The target is a NUDIX hydrolase from Mycobacteroides, possibly a single domain of it. The binding site is a largely hydrophobic face of beta strands, bordered by loops and the start of a helix, with charged residues at its edge.

Target sequence: MSFSVGVAGIVINETDVLIIQRADSGTWESSGGVLEHGETFVEGVRREVLEETGVIVDVHELAVCYLNTSKHVVALAFRCTPQSGTPRPGAESLAVQWVPVAEAVARLNPVFAIRVSDALRPSGQPAVCHHDGVTLIDCRPQGR

The starting design, a helical minibinder of 63 residues: MDEEYKQVVKTLKKSVKKAIKDGDEELVEDFAIILLAVLAQYDPEKYKDMTVEELIIEVAKEN

This is the structural model for those sequences.
Amino acid sequence: MSFSVGVAGIVINETDVLIIQRADSGTWESSGGVLEHGETFVEGVRREVLEETGVIVDVHELAVCYLNTSKHVVALAFRCTPQSGTPRPGAESLAVQWVPVAEAVARLNPVFAIRVSDALRPSGQPAVCHHDGVTLIDCRPQGR
Amino acid sequence: MDEEYKQVVKTLKKSVKKAIKDGDEELVEDFAIILLAVLAQYDPEKYKDMTVEELIIEVAKEN
């Protein structure tokens, strides 16, 4: 049984995080999407963030893995820092904003809100978060 | 394969091994599913037909 693999960039500048409002759903999320064929993780994250926000990023460590076993989807969220570019919406985003982390957690799609918090923590082992696309079911390991 | 891919694979293997050591069977399966998806993305000939159980066994043998 094969899983599709997507990537996300949690872009952090000090205590602010970059969030986008998706054009198709109107929900607020981190930048991300499905990897294109032949694309490395770094290439995929940089491309999605640039396309959706206008920001070029440095991609760092894997912070969290999102697992939807019913749809066979894995999303890998990487911690990123901005390298250059001025935030602007792309073709698939209605808005792009730098916001404080606490505001991001309150506004992001609740299925994926914990991605932001995980990106701020020292990376030793990524978390795994199960979800069904609507509801966050569980995140592990829990040692916080 | 690039350095970031290698680092992701290394991290996921480490996570599987830690979950085995901790006796957390659900987490072993979760990280193994994720690891298999990642491996199959970039080396489908080797991994497209591998089961999660086979991968867990393989990772556990690597010490």
């Amino acid at each position: 049984m094969s899983f599709s693999v997507g990537v996300a960039g949690i872009v952090i500048n000090e205590t602010d995080v970059l969030i986008i409002q998706r054009a198709d759903s109107g929900t607020w999320e981190s930048s991300g999407g499905v990897l294109e064929h032949g694309e490395t993780f770094v290439e995929g994250v940089r491309r999605e963030v640039l396309e959706e926000t206008g920001v070029i990023v440095d991609v760092h460590e894997l912070a969290v893995c999102y697992l939807n076993t019913s749809k066979h989807v894995v999303a890998l969220a990487f911690r990123c820092t901005p390298q250059s570019g001025t935030p602007r919406p792309g073709a698939e985003s209605l808005a792009v904003q730098w916001v404080p982390v606490a505001e991001a957690v309150a506004r992001l799609n609740p299925v994926f809100a914990i991605r932001v918090s995980d990106a701020l923590r020292p990376s030793g082992q990524p978390a795994v978060c199960h979800h069904d696309g609507v509801t966050l079911i569980d995140c592990r390991p829990q040692g916080r | 394969m690039d350095e970031e891919y290698k680092q992701v694979v290394k991290t996921l293997k480490k996570s599987v091994k830690k979950a085995i050591k901790d006796g957390d069977e659900e987490l072993v399966e979760d990280f193994a599913i994720i690891l298999l998806a990642v491996l199959a993305q970039y080396d489908p000939e080797k991994y497209k037909d591998m089961t999660v159980e086979e991968l867990i066994i393989e990772v556990a043998k690597e010490n």

All structures here are models, and every effect on binding is computed from them rather than measured. Each mutant carries two replacements in the binder and is compared with the reference, the best design so far, which changes only when a mutant beats it.

Q: Lys18 grazes target Gln125, while Ile34, in the binder's second helix, rests on target Cys65, Val74 and Val128. Are Lys18Glu and Ile34Ala likely to harm binding?

A: Yes, the predicted harm is large. Glu18 still grazes Gln125, but Ala34 reaches only Cys65. Although binder Ala37 picks up Val74, a methyl group probably leaves this hydrophobic patch underfilled.

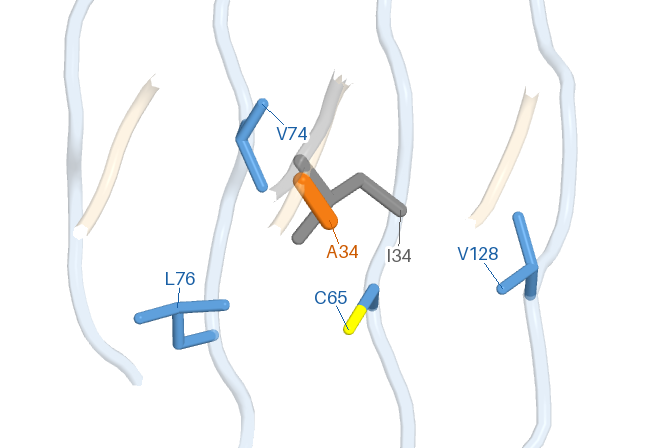
Ile34Ala beside target Cys65, Val74, Leu76 and Val128, with the old side chain gray, the new one orange and the target's residues blue. Only one of the repeated predictions is pictured each time, with dashes for its possible hydrogen bonds; the text follows the consensus of the predictions, so the two can differ.

Q: Val8, in the first helix, lies against target Phe41 and Phe78, and loop residue Asp24 forms a salt bridge with target Arg140. Are Val8Glu and Asp24Glu tolerated without loss of predicted affinity?

A: No, modelled affinity drops. Both positions keep their partners, but a carboxylate between aromatic rings probably pays for shedding its water.

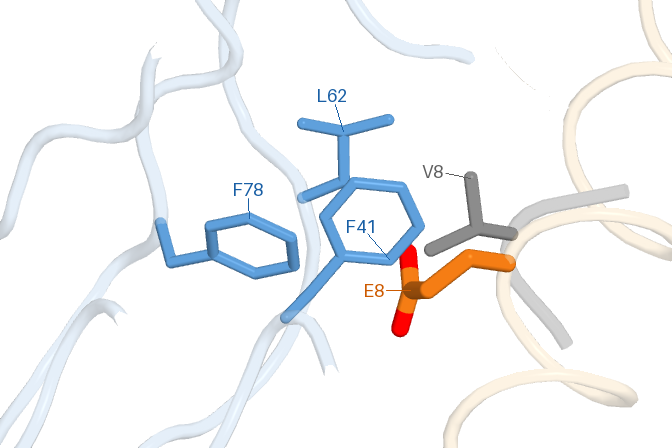
Val8Glu with target Phe41, Leu62 and Phe78.

Q: Leu12 touches target Leu62. Asp30 sits against target Leu67, Val128 and His130, hydrogen bonding to the histidine. After Leu12Asn and Asp30Gln, is the binder expected to bind more or less avidly?

A: Much less avidly, the prediction says. The mutant cannot be placed reliably, so its contacts are unknown. Losing a hydrophobic side chain or disturbing the hydrogen bond could each be responsible.

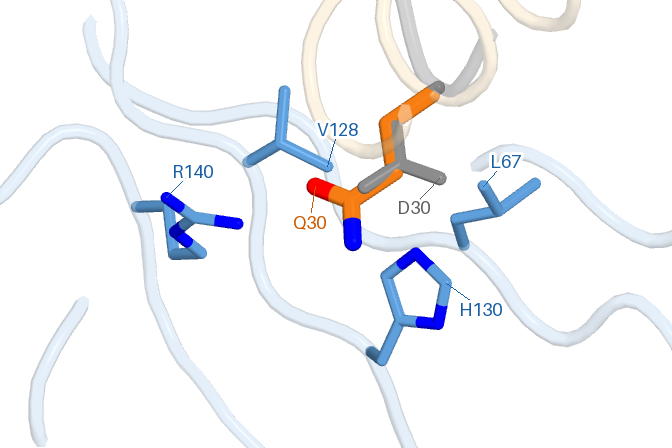
Asp30Gln overlaid on the reference pose, with target Leu67, Val128, His130 and Arg140.

Q: Ile33 leans on target Phe3, next to Ile34 on its hydrophobic patch. Is the mutant with Ile33Ser and Ile34His a predicted gain or loss?

A: Seemingly a large loss, with no dependable binding position. Two polar side chains probably make a poor match for this nonpolar surface.

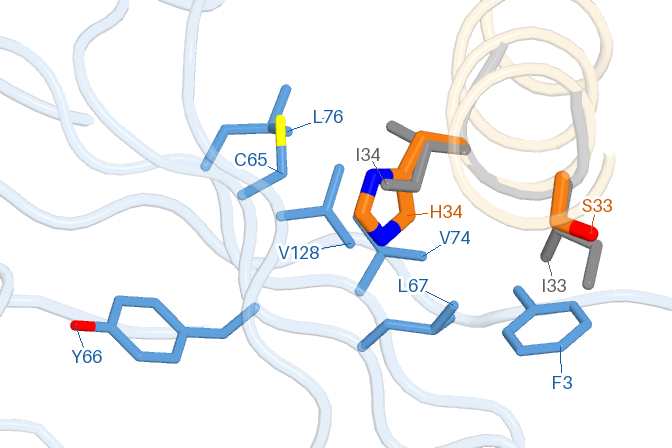
Ile33Ser and Ile34His overlaid on the reference pose, with target Phe3, Cys65, Leu67, Val74 and Val128.

Q: Val8 meets the two target phenylalanines, and Leu27 lies along target Arg140. Imagine a binder differing from the reference only by Val8Trp and Leu27Ile. How would its modelled affinity compare?

A: Far lower, in the prediction, and the docking is uncertain. Tryptophan may be too bulky for the space valine fills, though the different branching at position 27 could contribute.

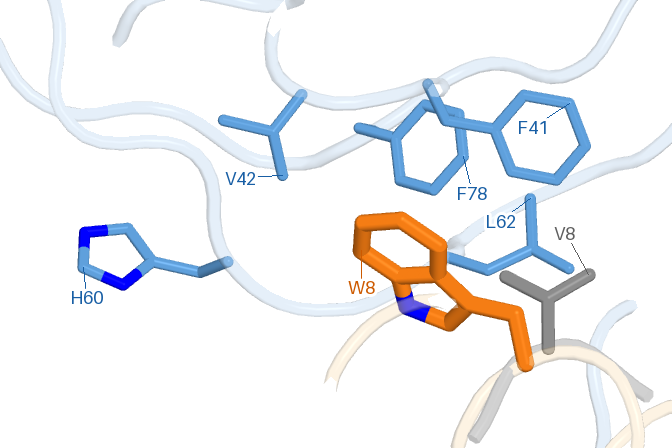
Val8Trp with target Phe41, Val42, His60, Leu62 and Phe78.

Q: Ser15 rests on target Gln125, which Lys18 just brushes. What do Ser15Asp and Lys18Tyr do to predicted binding?

A: They weaken it in the model. Neither new residue holds a contact, and binder Phe31 loses target Pro126, although binder Tyr5 settles on target Phe41. The binder may shift away from the Gln125 loop.

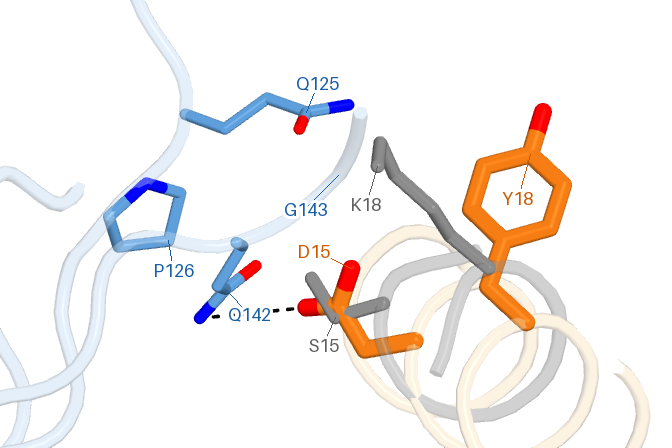
Ser15Asp and Lys18Tyr near target Gln125 and Pro126.

Q: Early in the first helix, Glu4 touches target Val42, and Tyr5 grazes target Phe41. Are Glu4Asp and Tyr5Ile likely to harm binding?

A: No, they are predicted to help, and this mutant becomes the reference. Asp4 contacts target Thr40 and Val42 and hydrogen bonds to Thr40 and the backbone of Phe41 and Val42. Ile5 nestles against Thr40 and Phe41. The first turn of a helix exposes backbone NH groups, and the shorter acid seems well placed to cap them, though either replacement may contribute.

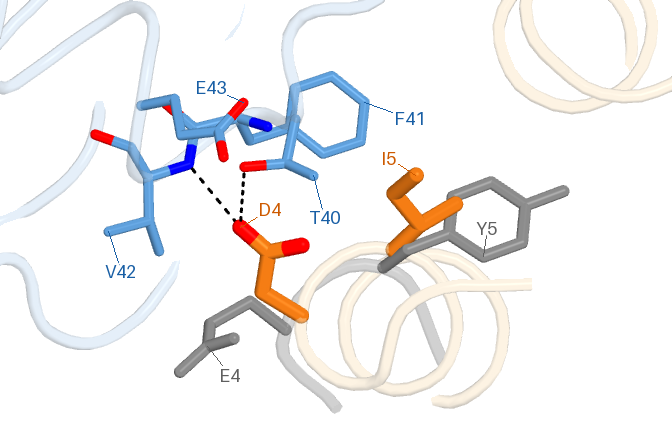
Glu4Asp and Tyr5Ile with target Thr40, Phe41, Val42 and Glu43.

Q: Leu12 contacts target Leu62, and Glu26 forms a salt bridge with target Arg140. Are Leu12Phe and Glu26Ala tolerated without loss of predicted affinity?

A: No, computed affinity falls. Phe12 adds target Cys65, Leu76 and Pro126, but Ala26 gives up the salt bridge. Binder Asp4, Leu27 and Phe31 also lose packing against target Thr40, Val128 and Pro126, respectively. The ring may gain its contacts by nudging the rest of the binder aside.

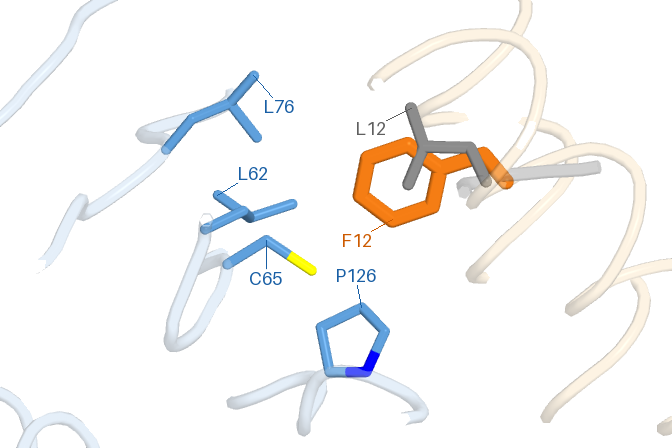
Leu12Phe with target Leu62, Cys65, Leu76 and Pro126.

Q: Ile5 sits on target Thr40 and Phe41, and Asp24 pairs with target Arg140. After Ile5Tyr and Asp24Asn, is the binder expected to bind more or less avidly?

A: Much less avidly, by prediction. Tyr5 hardly reaches Phe41, and binder Asp4 loses its packing on Thr40. Neutral Asn24 lets go of Arg140, although binder Asp30 now bridges to it and Glu26 lies against it. Both edges of the interface probably suffer.

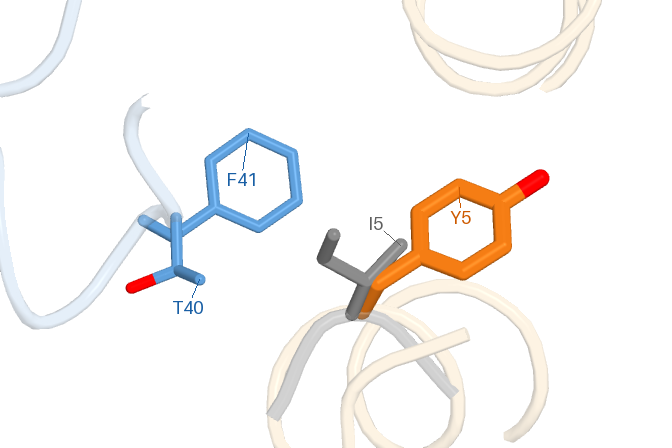
Ile5Tyr with target Thr40 and Phe41.

Q: Ala37 lightly touches target Phe3, Val5 and Val74. Tyr42 rests on target Phe41 and hydrogen bonds to the backbone of target Glu39. Is the mutant with Ala37Phe and Tyr42Lys a predicted gain or loss?

A: Seemingly a heavy loss, and no convincing pose emerges. Position 37 may lack room for a ring, while lysine is a poor stand-in for tyrosine's flat face and hydroxyl.

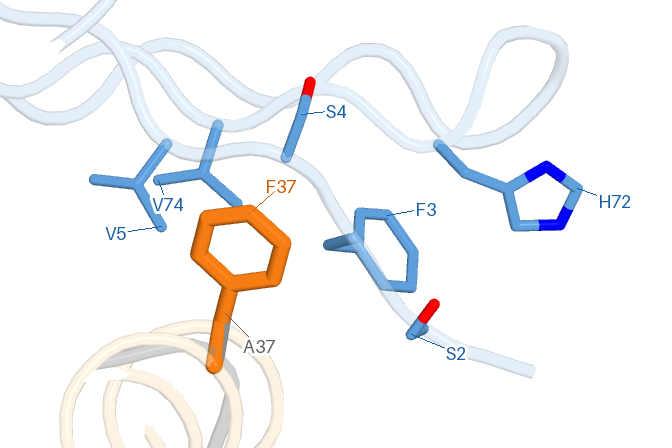
Ala37Phe overlaid on the reference pose, with target Phe3, Val5, His72 and Val74.

Q: Ile5 and Val38 both lean on target Phe41. Imagine a binder differing from the reference only by Ile5Thr and Val38Lys. How would its modelled affinity compare?

A: The prediction is far lower, with no trustworthy placement. Both replacements bring polarity to the hydrophobic cluster around Phe41, and lysine probably has to bury a charge.

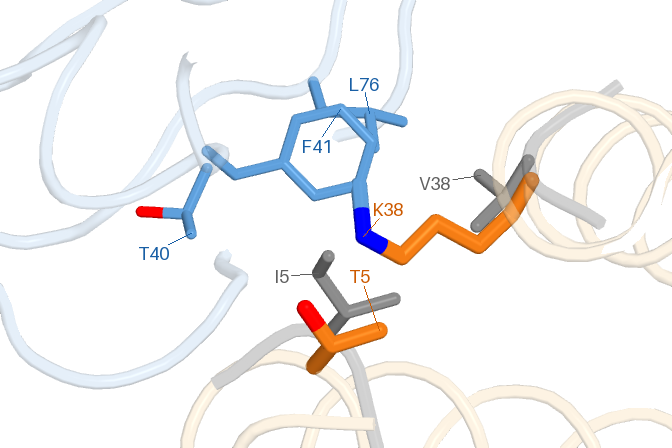
Val38Lys and Ile5Thr with target Thr40, Phe41 and Leu76.

Q: Lys18 skims target Gln125, and Tyr42 engages target Glu39 and Phe41. What do Lys18Glu and Tyr42His do to predicted binding?

A: Modelled binding weakens. Neither new residue keeps a stable contact, though binder Gln41 settles on target Val5. Histidine is probably too short to reproduce tyrosine's hydrogen bond. Lys18Glu also appeared in the much larger loss with Ile34Ala, which suggests that alanine did much of that damage.

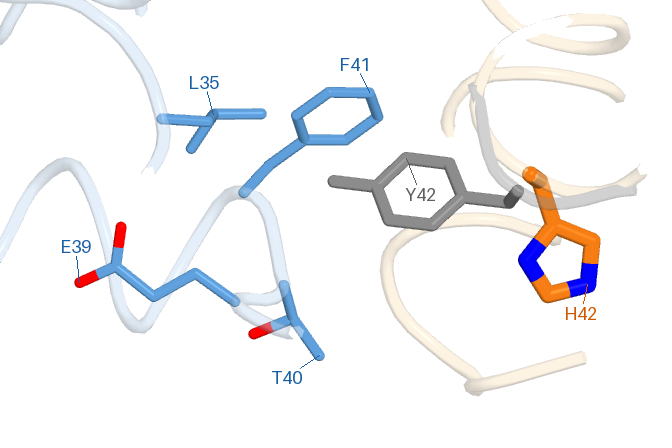
Tyr42His with target Leu35, Glu39, Thr40 and Phe41.

Q: Leu12 touches target Leu62, and Ile34 covers target Cys65, Val74 and Val128. Are Leu12Ile and Ile34Leu likely to harm binding?

A: Yes, the model predicts harm. Both keep their partners, while binder Ala37 gains target Val74 and binder Leu27 loses target Val128. These contacts do little to explain the result, but exact side-chain shape may matter.

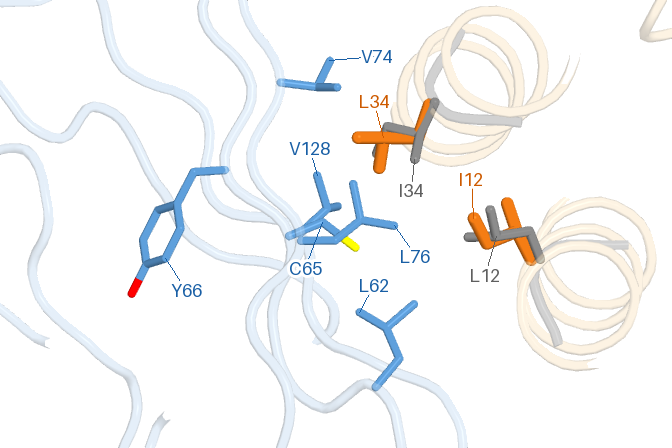
Ile34Leu and Leu12Ile with target Leu62, Cys65, Val74, Leu76 and Val128.

Q: Gln7 has no lasting target contact, and Gln41, late in the second helix, just brushes target Val5. Are Gln7Arg and Gln41His tolerated without loss of predicted affinity?

A: Yes, predicted affinity even improves, making this the new reference. Arg7 stays off the target, while His41 lies against target Val5, Leu35 and His37. Binder Tyr42 gains target Leu35, and binder Asp4 gains packing on target Phe41 as Ile5 loses it. The histidine ring is the likelier cause, though it is not tested alone.

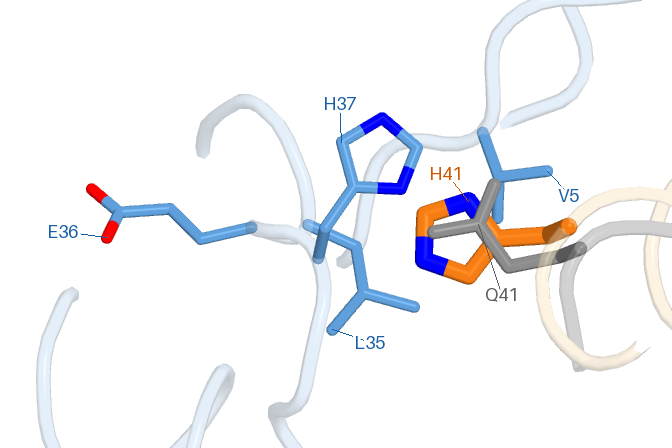
Gln41His with target Val5, Leu35, Glu36 and His37.

Q: Asp24 pairs with target Arg140. Tyr42 touches target Leu35, Glu39 and Phe41 and keeps its backbone hydrogen bond. After Asp24Lys and Tyr42Asn, is the binder expected to bind more or less avidly?

A: Less avidly, the model suggests. Both positions lose hold of the target, although binder Ile5 regains Phe41 and binder Glu26 lies against Arg140. Lysine cannot form a salt bridge with arginine, and asparagine probably lacks tyrosine's reach.

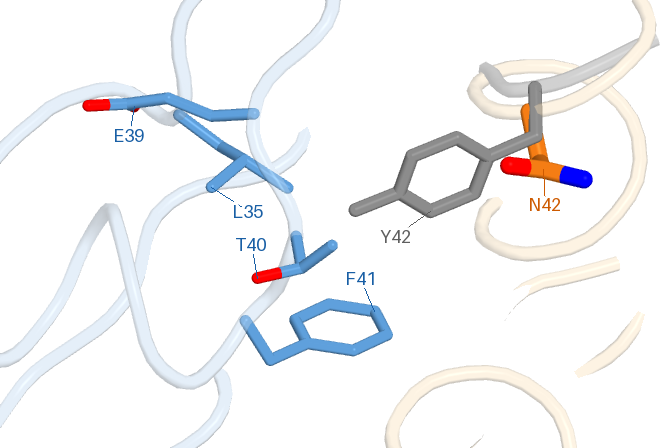
Tyr42Asn with target Leu35, Glu39, Thr40 and Phe41.

Q: Ile5 rests on target Thr40. Asp30 contacts target Leu67, Val128 and His130, with a hydrogen bond to the last. Is the mutant with Ile5Glu and Asp30Gly a predicted gain or loss?

A: Seemingly a large loss. Gly30 only grazes those partners and loses the hydrogen bond. Glu5 touches target Thr40 and Phe41, but binder Asp4 loses its packing on both and its bond to the Phe41 backbone. New contacts from binder Leu27 to target Arg140 and binder Ile34 to target Leu67 apparently cannot compensate. Glycine may also loosen the helix.

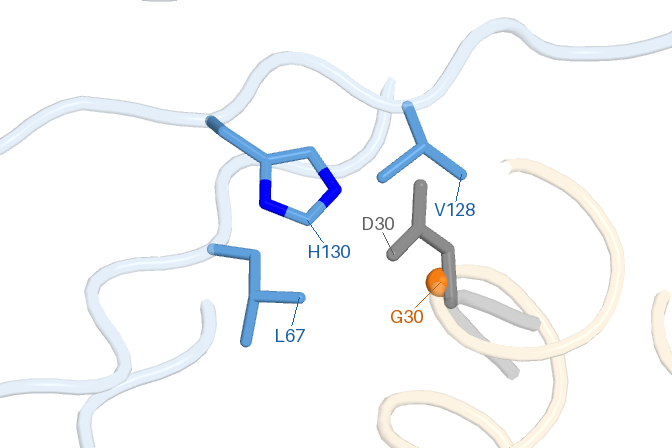
Asp30Gly with target Leu67, Val128 and His130.

The best design carries Glu4Asp, Tyr5Ile, Gln7Arg and Gln41His. It is predicted to bind far better than the start, with a confidently modelled interface.

Final sequence: MDEDIKRVVKTLKKSVKKAIKDGDEELVEDFAIILLAVLAHYDPEKYKDMTVEELIIEVAKEN

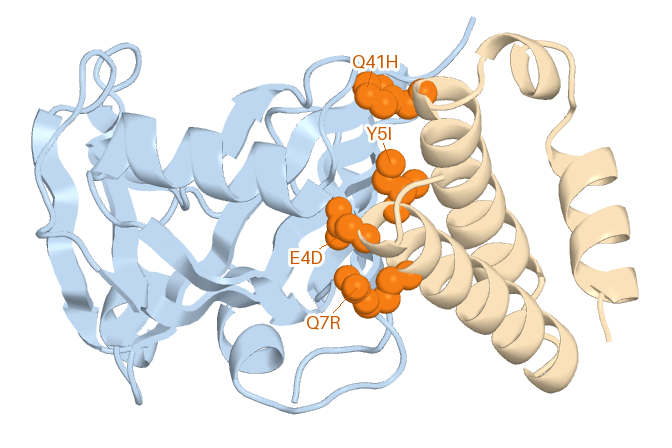
The final complex, with the target pale blue, the binder pale orange and the side chains that differ from the start as orange spheres.

Since replacements came in pairs, the preferences at single positions are inferences. At the center, the predictions favor closely fitting hydrophobic side chains on the binder: Val8 and Val38 against target Phe41, Leu12 against target Leu62, Ile33 against target Phe3, and Ile34 over target Cys65, Val74 and Val128, with a small Ala37 alongside.

Around that core, they favor binder Asp4 at the start of the target helix with Ile5 beside it, His41 against target Val5, Leu35 and His37, and Tyr42 reaching the backbone of target Glu39. On the other side, they favor binder Asp30 bonded to target His130, and acids at binder positions 24 and 26 facing target Arg140.

The predictions argue against putting polar or charged groups in the hydrophobic center, forcing large rings into binder positions 8, 12 or 37, shrinking Ile34 or Tyr42, and removing the acids that face the target's His130 and Arg140.